# Fitting a nanobody to a Cytophagales lipocalin-like protein

The surface covered by the nanobody consisted mostly of loops, bordered by a few strand residues, on a lipocalin-like domain-containing protein from Cytophagales. It mixed nonpolar side chains with small residues that left the backbone accessible. Every judgement of binding here came from a computed assessment of a modelled structure, and nothing was measured.

Target sequence: MKHVVLLLSLLLVLACSKSDDTVSPNNLIGTWRLITYCKPASSSTCMTVDVPSNKGVFITFNYAGEFNEFYENTKPVEYSFLGCFGGNYKTEGNNIRIMAACMSSMNGKLIPLLSLTGNRLVLNPYSTGEYVFIRR

Starting nanobody: QWQLVESGGGLVQAGGSLRLSCTASGFTVSSIVMGWYRQTAGNEREWVAFILEDGTLYYADSVKGRFTISRDNAKNTVYLQMNSLKPEDTAVYYCAAINIKGRLTFHWGQGTPVTVSS

Predicted starting complex, target first:
């Protein structure tokens, strides 16, 4: 009786934690490394940029609604997501609203969340192409 | 009471240089994020540059390689060195102290006008 109940409880916990390629706010929490992105060039075009493996561009999302962007062995002039060190964020359906200090509007920027899995995040902050992240 | 006073604005020819100063009182400029913004008539304020508590520097794409933000803790002052100025840099420049912990909040200076003539 106890071993059967324990087994069912364990299976339920594992089933609840097996969310993979769905858009979920809980999957967003943590630190993400920028791998490649399409940097805006002109009105509707962009240029693909790969971040070298010895350079780090990171973004974080935490439970307090804080967004941060930070760098290792590089500067935002070389490689960046928003080039804003941080601010706040809010999930809004399949989008993320980021309110960062580098933005002209205090209402922030509504950024499409194109893909979110356990280890991969894809955002489209400028509507010109994908910014691809891997979980750190 | 926190105050930010900008100075150093003026009229300059394209290709010229200006150095803006922002002197703070009521807090230490190294204890908070400090930044420069600019505003043209009819538009929202545009971010220009940040200096973080740890000295990390951030720049808007439009000013990279031309503008340098710096801090002098002994004078409690933040600077914006503006080189290779363009007519598009014409704006009122504002210093800000920026709290990013919890709710994003700004403390603004009164602004210093910069005009770049062609």
């Amino acid at each position: 009786m106890k071993h059967v109940v324990l087994l069912l409880s364990l299976l339920l916990v594992l089933a609840c934690s097996k969310s993979d390629d769905t858009v979920s706010p809980n999957n967003l929490i943590g630190t993400w490394r920028l791998i490649t992105y399409c940097k805006p060039a002109s009105s509707s075009t962009c240029m693909t940029v790969d971040v070298p493996s010895n350079k780090g561009v990171f973004i974080t999302f935490n439970y307090a609604g804080e967004f941060n962007e930070f760098y290792e062995n590089t500067k935002p002039v070389e490689y960046s997501f928003l080039g804003c060190f941080g601010g706040n964020y809010k999930t809004e359906g399949n989008n993320i609203r980021i309110m960062a200090a580098c933005m002209s509007s205090m209402n922030g920027k509504l950024i499409p969340l194109l893909s979110l899995t356990g280890n991969r995040l894809v955002l489209n902050p400028y509507s010109t192409g994908e910014y691809v992240f891997i979980r750190r | 009471q926190w105050q930010l006073v900008e100075s150093g604005g003026g009229l300059v020819q394209a290709g010229g240089s200006l150095r803006l100063s922002c002197t703070a009182s009521g807090f230490t400029v190294s204890s908070i994020v400090m930044g420069w913004y600019r505003q043209t008539a009819g538009n929202e304020r545009e971010w220009v540059a940040f200096i973080l508590e740890d000295g990390t520097l951030y720049y808007a794409d439009s000013v990279k390689g031309r503008f340098t933000i710096s801090r002098d803790n002994a004078k409690n002052t933040v600077y914006l060195q503006m080189n290779s100025l363009k007519p598009e840099d014409t704006a009122v420049y504002y210093c800000a102290a920026i709290n990013i912990k919890g709710r994003l909040t700004f403390h603004w200076g009164q602004g210093t006008p910069v005009t770049v003539s062609s």

Residues were numbered sequentially along each chain, without an antibody scheme. Initially, binder residues from all three complementarity-determining regions (CDRs) gathered around target Phe85. The CDR3 backbone formed hydrogen bonds with target Glu66 and Asn88, while the binder's framework met target Ala101, Cys102 and Ser105. Each trial changed the working design, the best so far, and only improvements were carried forward.

## 1. F50V

The CDR2 change F50V left predicted affinity about the same. Binder Phe50 had rested against target Phe85, Ala101 and Cys102, whereas the shorter valine reached only Phe85. Binder Leu104 also lost touch with target Ala101, with no evident net cost.

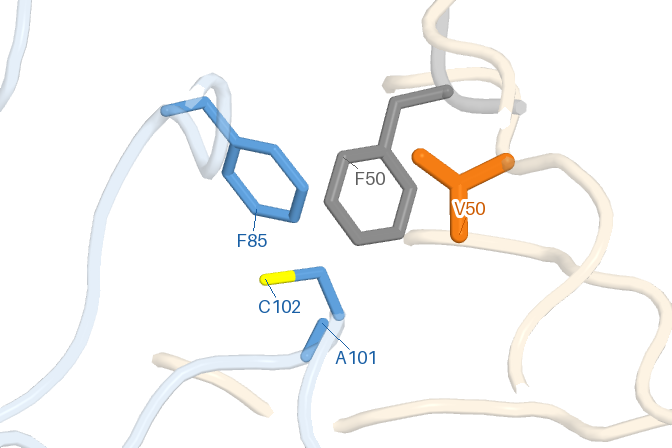
F50V beside target Phe85, Ala101 and Cys102, with the old side chain gray, the new one orange and target residues blue. These views use one predicted model apiece and draw its polar contacts as dashes; a bond that most other predictions lack is treated as absent in the text.

## 2. I100N

With I100N in CDR3, predicted affinity hardly moved. The polar asparagine lay against target Phe85 as isoleucine had, suggesting that this contact did not then require a hydrocarbon side chain.

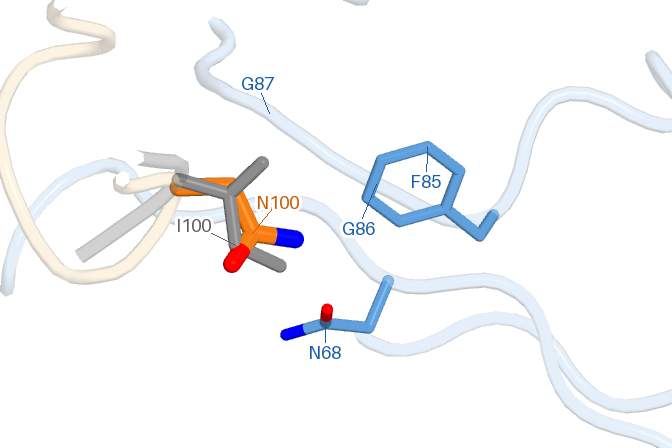
I100N with target Asn68, Phe85, Gly86 and Gly87.

## 3. L57T

L57T, in CDR2, made little difference to predicted affinity. Neither leucine nor threonine engaged the target consistently, and the loss of contact between binder Val33 and target Phe85 was tolerated.

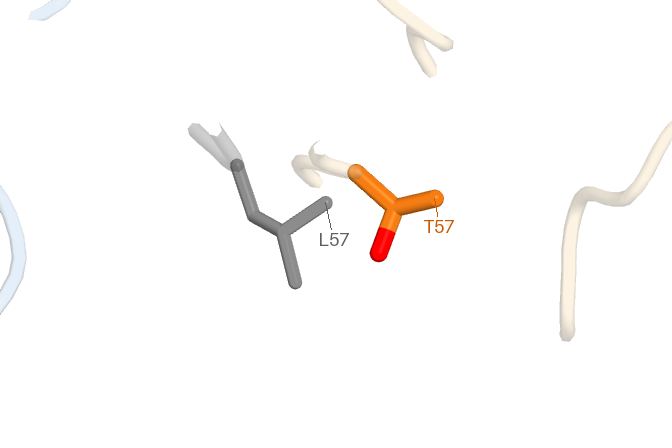
L57T, with no target residue near enough to be drawn.

## 4. L57Y

Predicted affinity was essentially unchanged by L57Y. Even the larger aromatic side chain found no lasting partner on the target.

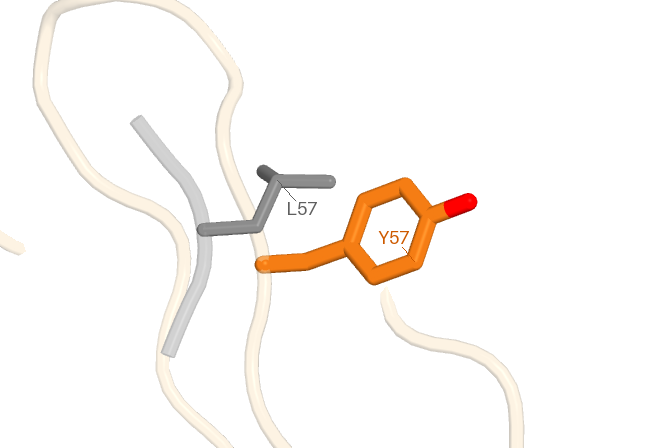
L57Y, with no target residue within drawing range.

## 5. F50L

F50L gave higher predicted affinity and entered the working design. Leucine preserved the contacts with target Phe85, Ala101 and Cys102, although binder Leu104 parted from target Ala101. Leucine may have fitted more comfortably than the rigid ring while retaining the reach that valine lacked.

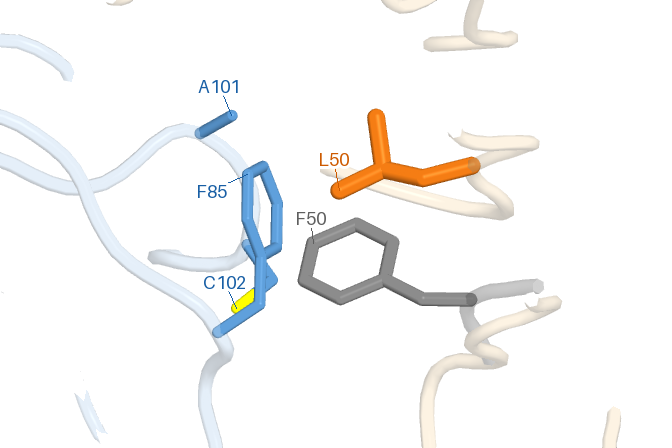
F50L among target Phe85, Ala101 and Cys102.

## 6. F106S

After F106S in CDR3, predicted affinity was lower. Binder Phe106 had leaned on target Met106, and the serine variant could not be placed reliably on the target. A small hydroxyl side chain probably could not replace the ring's nonpolar surface.

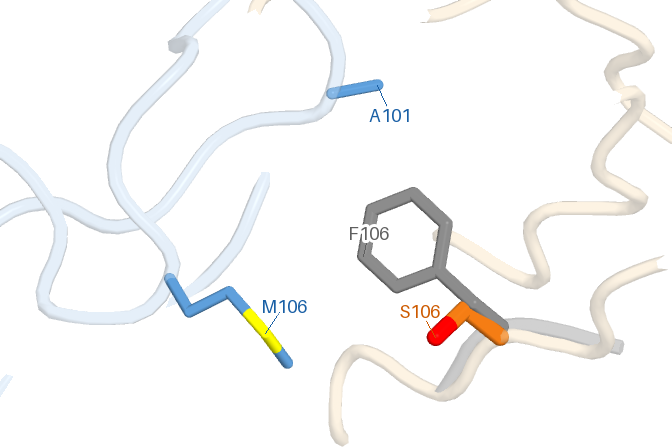
F106S near target Ala101 and Met106.

## 7. Y58R

Predicted affinity was higher with the CDR2 change Y58R, which was kept. Tyrosine had touched target Phe85; arginine did so too, and also met target Gly83 and hydrogen-bonded to its backbone. That bond plausibly explained the gain, since glycine leaves its backbone easy to approach. Binder Ile100 meanwhile shifted from target Phe85 to Gly86.

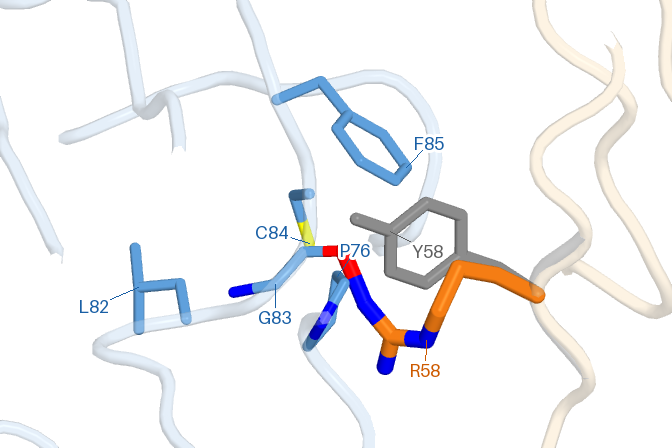
Y58R with target Pro76, Gly83 and Phe85, the old binder superimposed on the new pose.

## 8. K101A

The CDR3 change K101A lowered predicted affinity. Lysine had made no persistent target contact, and alanine only grazed target Glu66, so the contacts did not explain the decline.

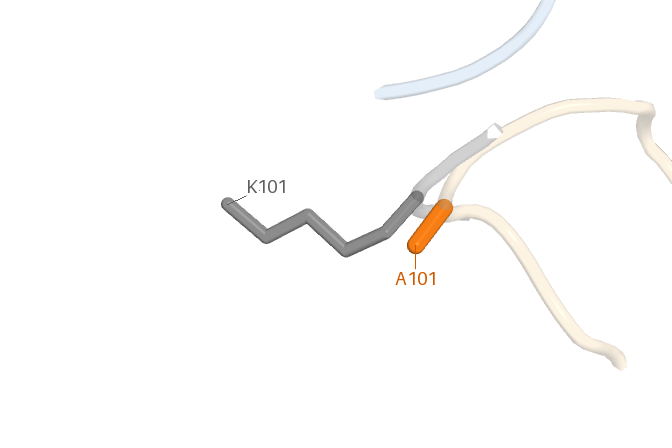
K101A, with no target residue close enough to appear.

## 9. L50F

The reversion L50F made predicted affinity far lower. Binder Leu50 had sat against target Ala101 and Cys102, but with phenylalanine no dependable arrangement emerged. The ring tolerated at the start apparently suited the interface less once the binder carried Arg58.

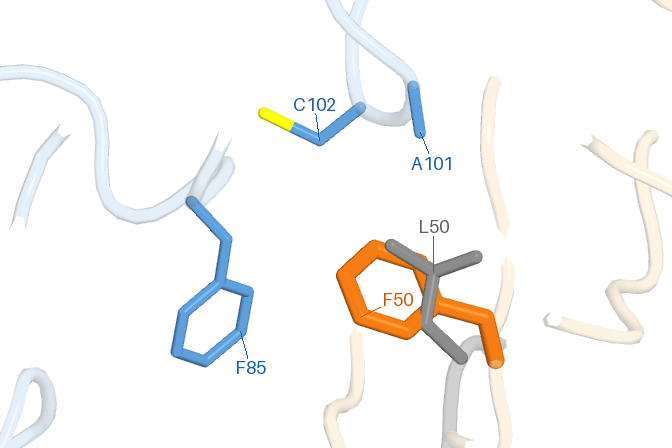
L50F beside target Phe85, Ala101 and Cys102.

## 10. L104M

Far lower predicted affinity followed L104M in CDR3. Methionine kept leucine's contacts with target Met99 and Ala100 and added Gly87 and Ala101, but its backbone no longer bonded to target Asn88. Elsewhere, binder Trp47 reached target Met103 and binder Arg58 left target Phe85. The longer side chain may have displaced CDR3.

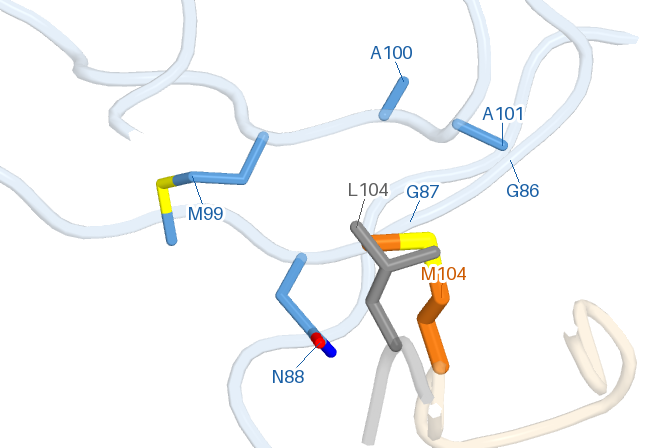
L104M with target Gly87, Asn88, Met99, Ala100 and Ala101.

## 11. L50Y

For L50Y, predicted affinity was much lower. Leucine's fit against target Ala101 and Cys102 gave way to a complex too uncertain to interpret. As with phenylalanine, aromatic bulk seemed the likely difficulty.

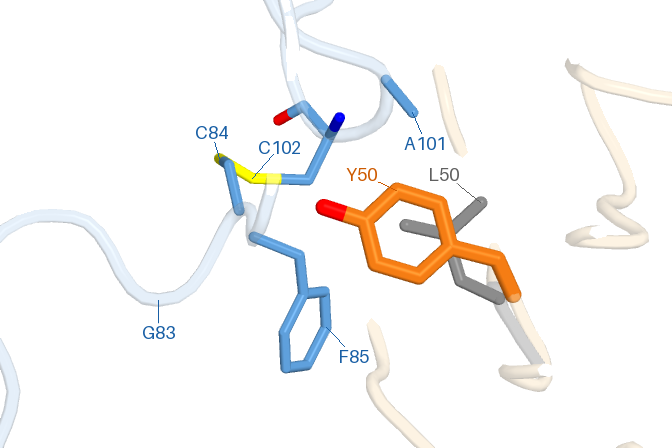
L50Y near target Phe85, Ala101 and Cys102, the variant superimposed on the earlier design's pose.

## 12. I100N

Repeated on the current working design, I100N yielded lower predicted affinity. Asparagine retained isoleucine's contact with target Gly86 and added Phe85. Despite gains elsewhere, including a hydrogen bond from binder Glu44 to target Asn107, binder Gly102 lost its backbone bond to target Asn88 and binder Arg58 separated from target Phe85. The effect of this once neutral change evidently depended on its surroundings.

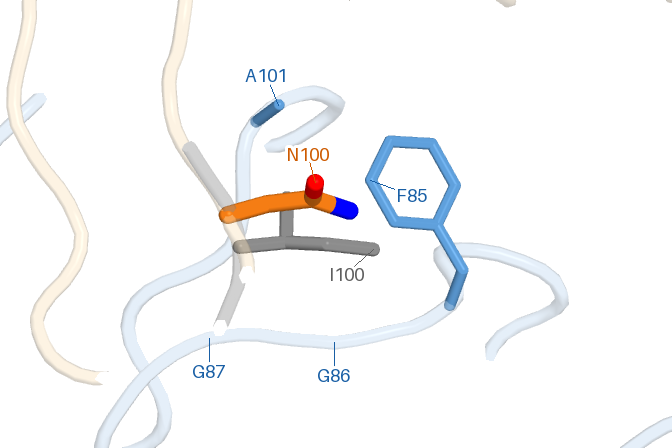
I100N beside target Phe85, Gly86, Gly87 and Ala101.

## 13. R58N

R58N raised predicted affinity and was adopted. Asparagine maintained the hydrogen bond to the target's Gly83 backbone, while trading arginine's packing against Gly83 and Phe85 for Pro76. Binder Leu50, Thr56 and Phe106 gained contacts with target Phe85, Pro76 and Ala101, respectively. Making the bond with a shorter side chain perhaps let the surfaces settle closer.

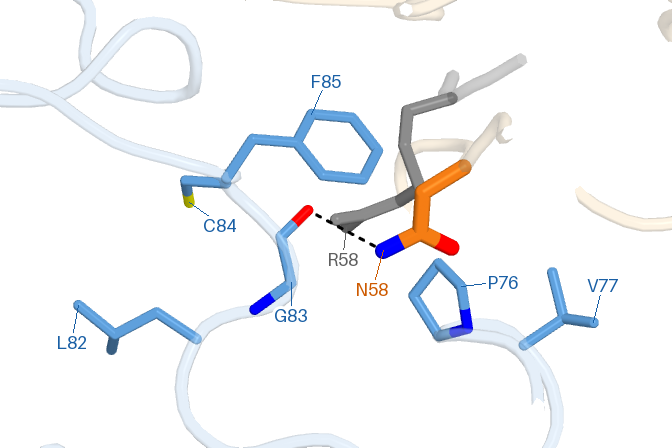
R58N with target Pro76, Gly83 and Phe85.

## 14. L104F

Predicted affinity was far lower after L104F. Phenylalanine kept the backbone bond to target Asn88 and the contacts with Met99 and Ala100, and added Ala101. Binder Phe106 moved from target Ala101 to Met106, and binder Asn58 reached target Phe85. Because the bond survived here, crowding near target Ala101 seemed a better shared explanation for the methionine and phenylalanine results.

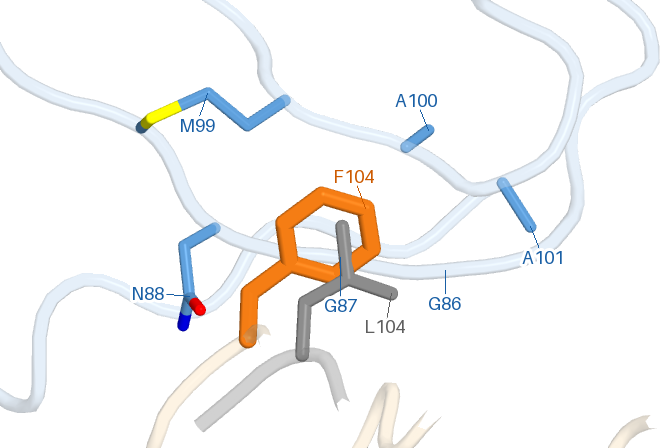
L104F among target Asn88, Met99, Ala100 and Ala101.

## 15. T56L

With T56L in CDR2, predicted affinity was higher, and the variant became the working design. Threonine had touched target Pro76 and Phe85; leucine extended this to Tyr71 and Lys75, while binder Asn58 gained contact with target Phe85. The larger nonpolar side chain probably suited this patch of rings and lysine's hydrocarbon stem.

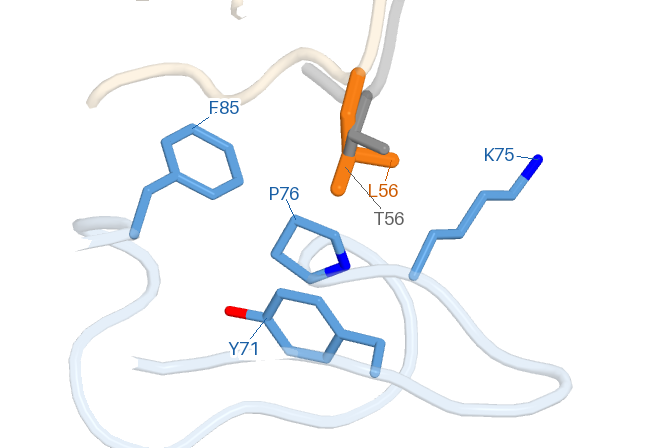
T56L with target Tyr71, Lys75, Pro76 and Phe85.

## 16. N58Y

Restoring tyrosine through N58Y left predicted affinity much lower. The ring touched only target Phe85, forfeiting Pro76 and the hydrogen bond to Gly83. Binder Leu56 also lost target Tyr71, Pro76 and Phe85, suggesting that tyrosine disturbed its neighbour's packing.

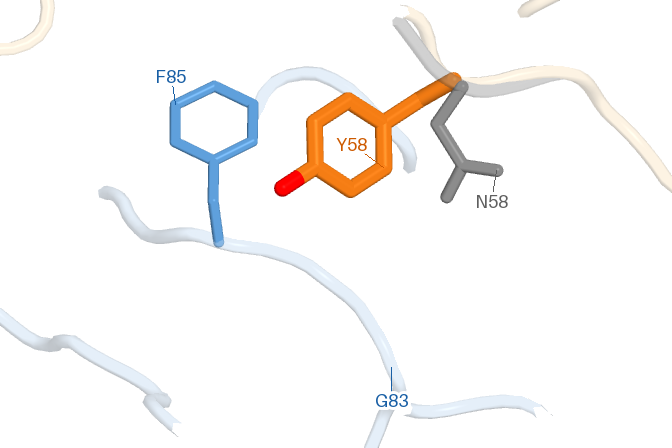
N58Y beside target Gly83 and Phe85, the old binder superimposed on the new pose.

## 17. L52Y

The CDR2 change L52Y resulted in lower predicted affinity. Tyrosine met target Phe85 as leucine had, but binder Leu50, Leu56 and Asn58 lost target Phe85, Tyr71 and Pro76, respectively. The added bulk may have pushed CDR2 outward.

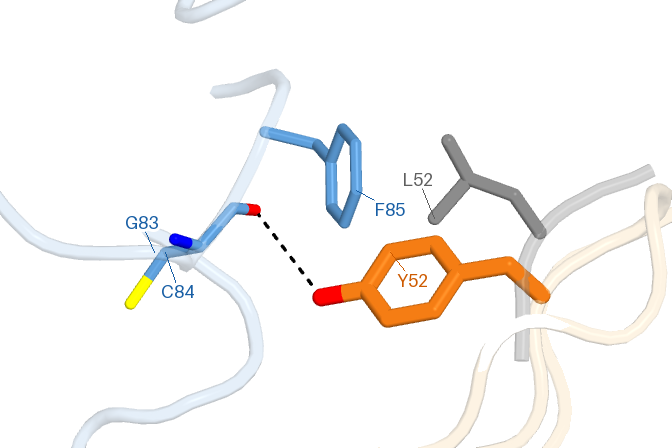
L52Y near target Gly83, Cys84 and Phe85.

## 18. L57M

Under L57M, predicted affinity stayed about level, so leucine remained. Both side chains merely brushed target Pro76 and Phe85, with methionine also skimming Val77. Binder Leu56 lost its contact with target Pro76 without a clear penalty.

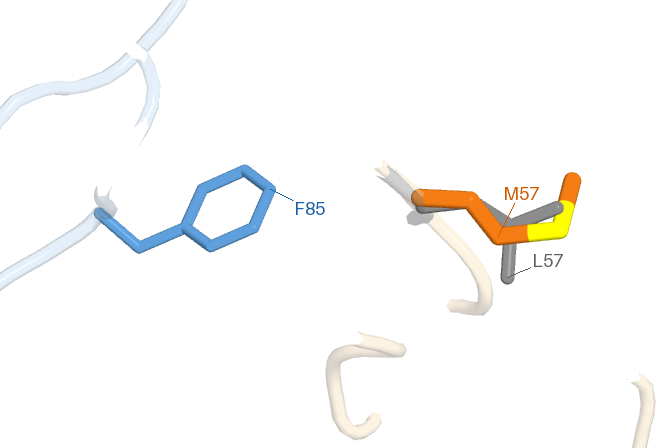
L57M beside target Phe85.

## The resulting design and the target's preferences

The best design overall came from trial 15 and carried F50L, T56L and Y58N, the last by way of arginine. Its predicted affinity was far higher than that of the starting nanobody, and its interface was modelled with confidence.

Final nanobody: QWQLVESGGGLVQAGGSLRLSCTASGFTVSSIVMGWYRQTAGNEREWVALILEDGLLNYADSVKGRFTISRDNAKNTVYLQMNSLKPEDTAVYYCAAINIKGRLTFHWGQGTPVTVSS

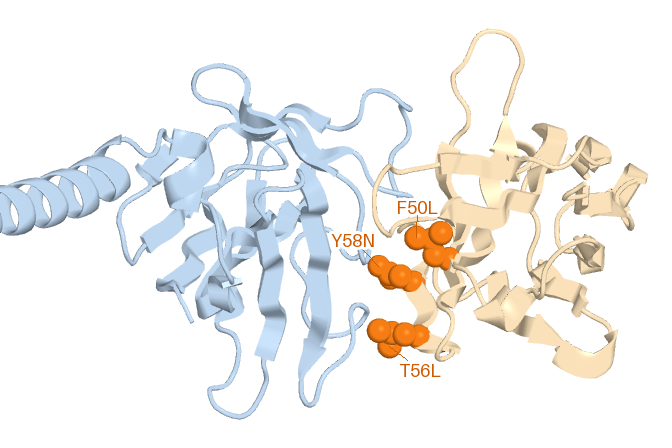
The final complex, with the target pale blue, the binder pale orange and side chains differing from the start as orange spheres.

The predictions favored moderately sized aliphatic side chains around target Phe85: leucine at binder positions 50, 52 and 56, and isoleucine at 100. At binder position 58 they favored a hydrogen-bond partner for the target's Gly83 backbone, with compact asparagine ahead of arginine. In CDR3 they favored keeping Leu104 against target Met99 and Ala100, along with binder Phe106 and, for unclear reasons, Lys101.

The modelled interface also rested on backbone bonds from binder Gly102 to target Glu66 and Asn88 and from binder Leu104 to Asn88, and on the binder's untested Tyr37, Glu44, Trp47 and Ile98. Binder position 57 was indifferent to every change tried. The predictions argued against aromatic rings at binder positions 50, 52 and 58, longer or bulkier residues at 104, and serine at 106.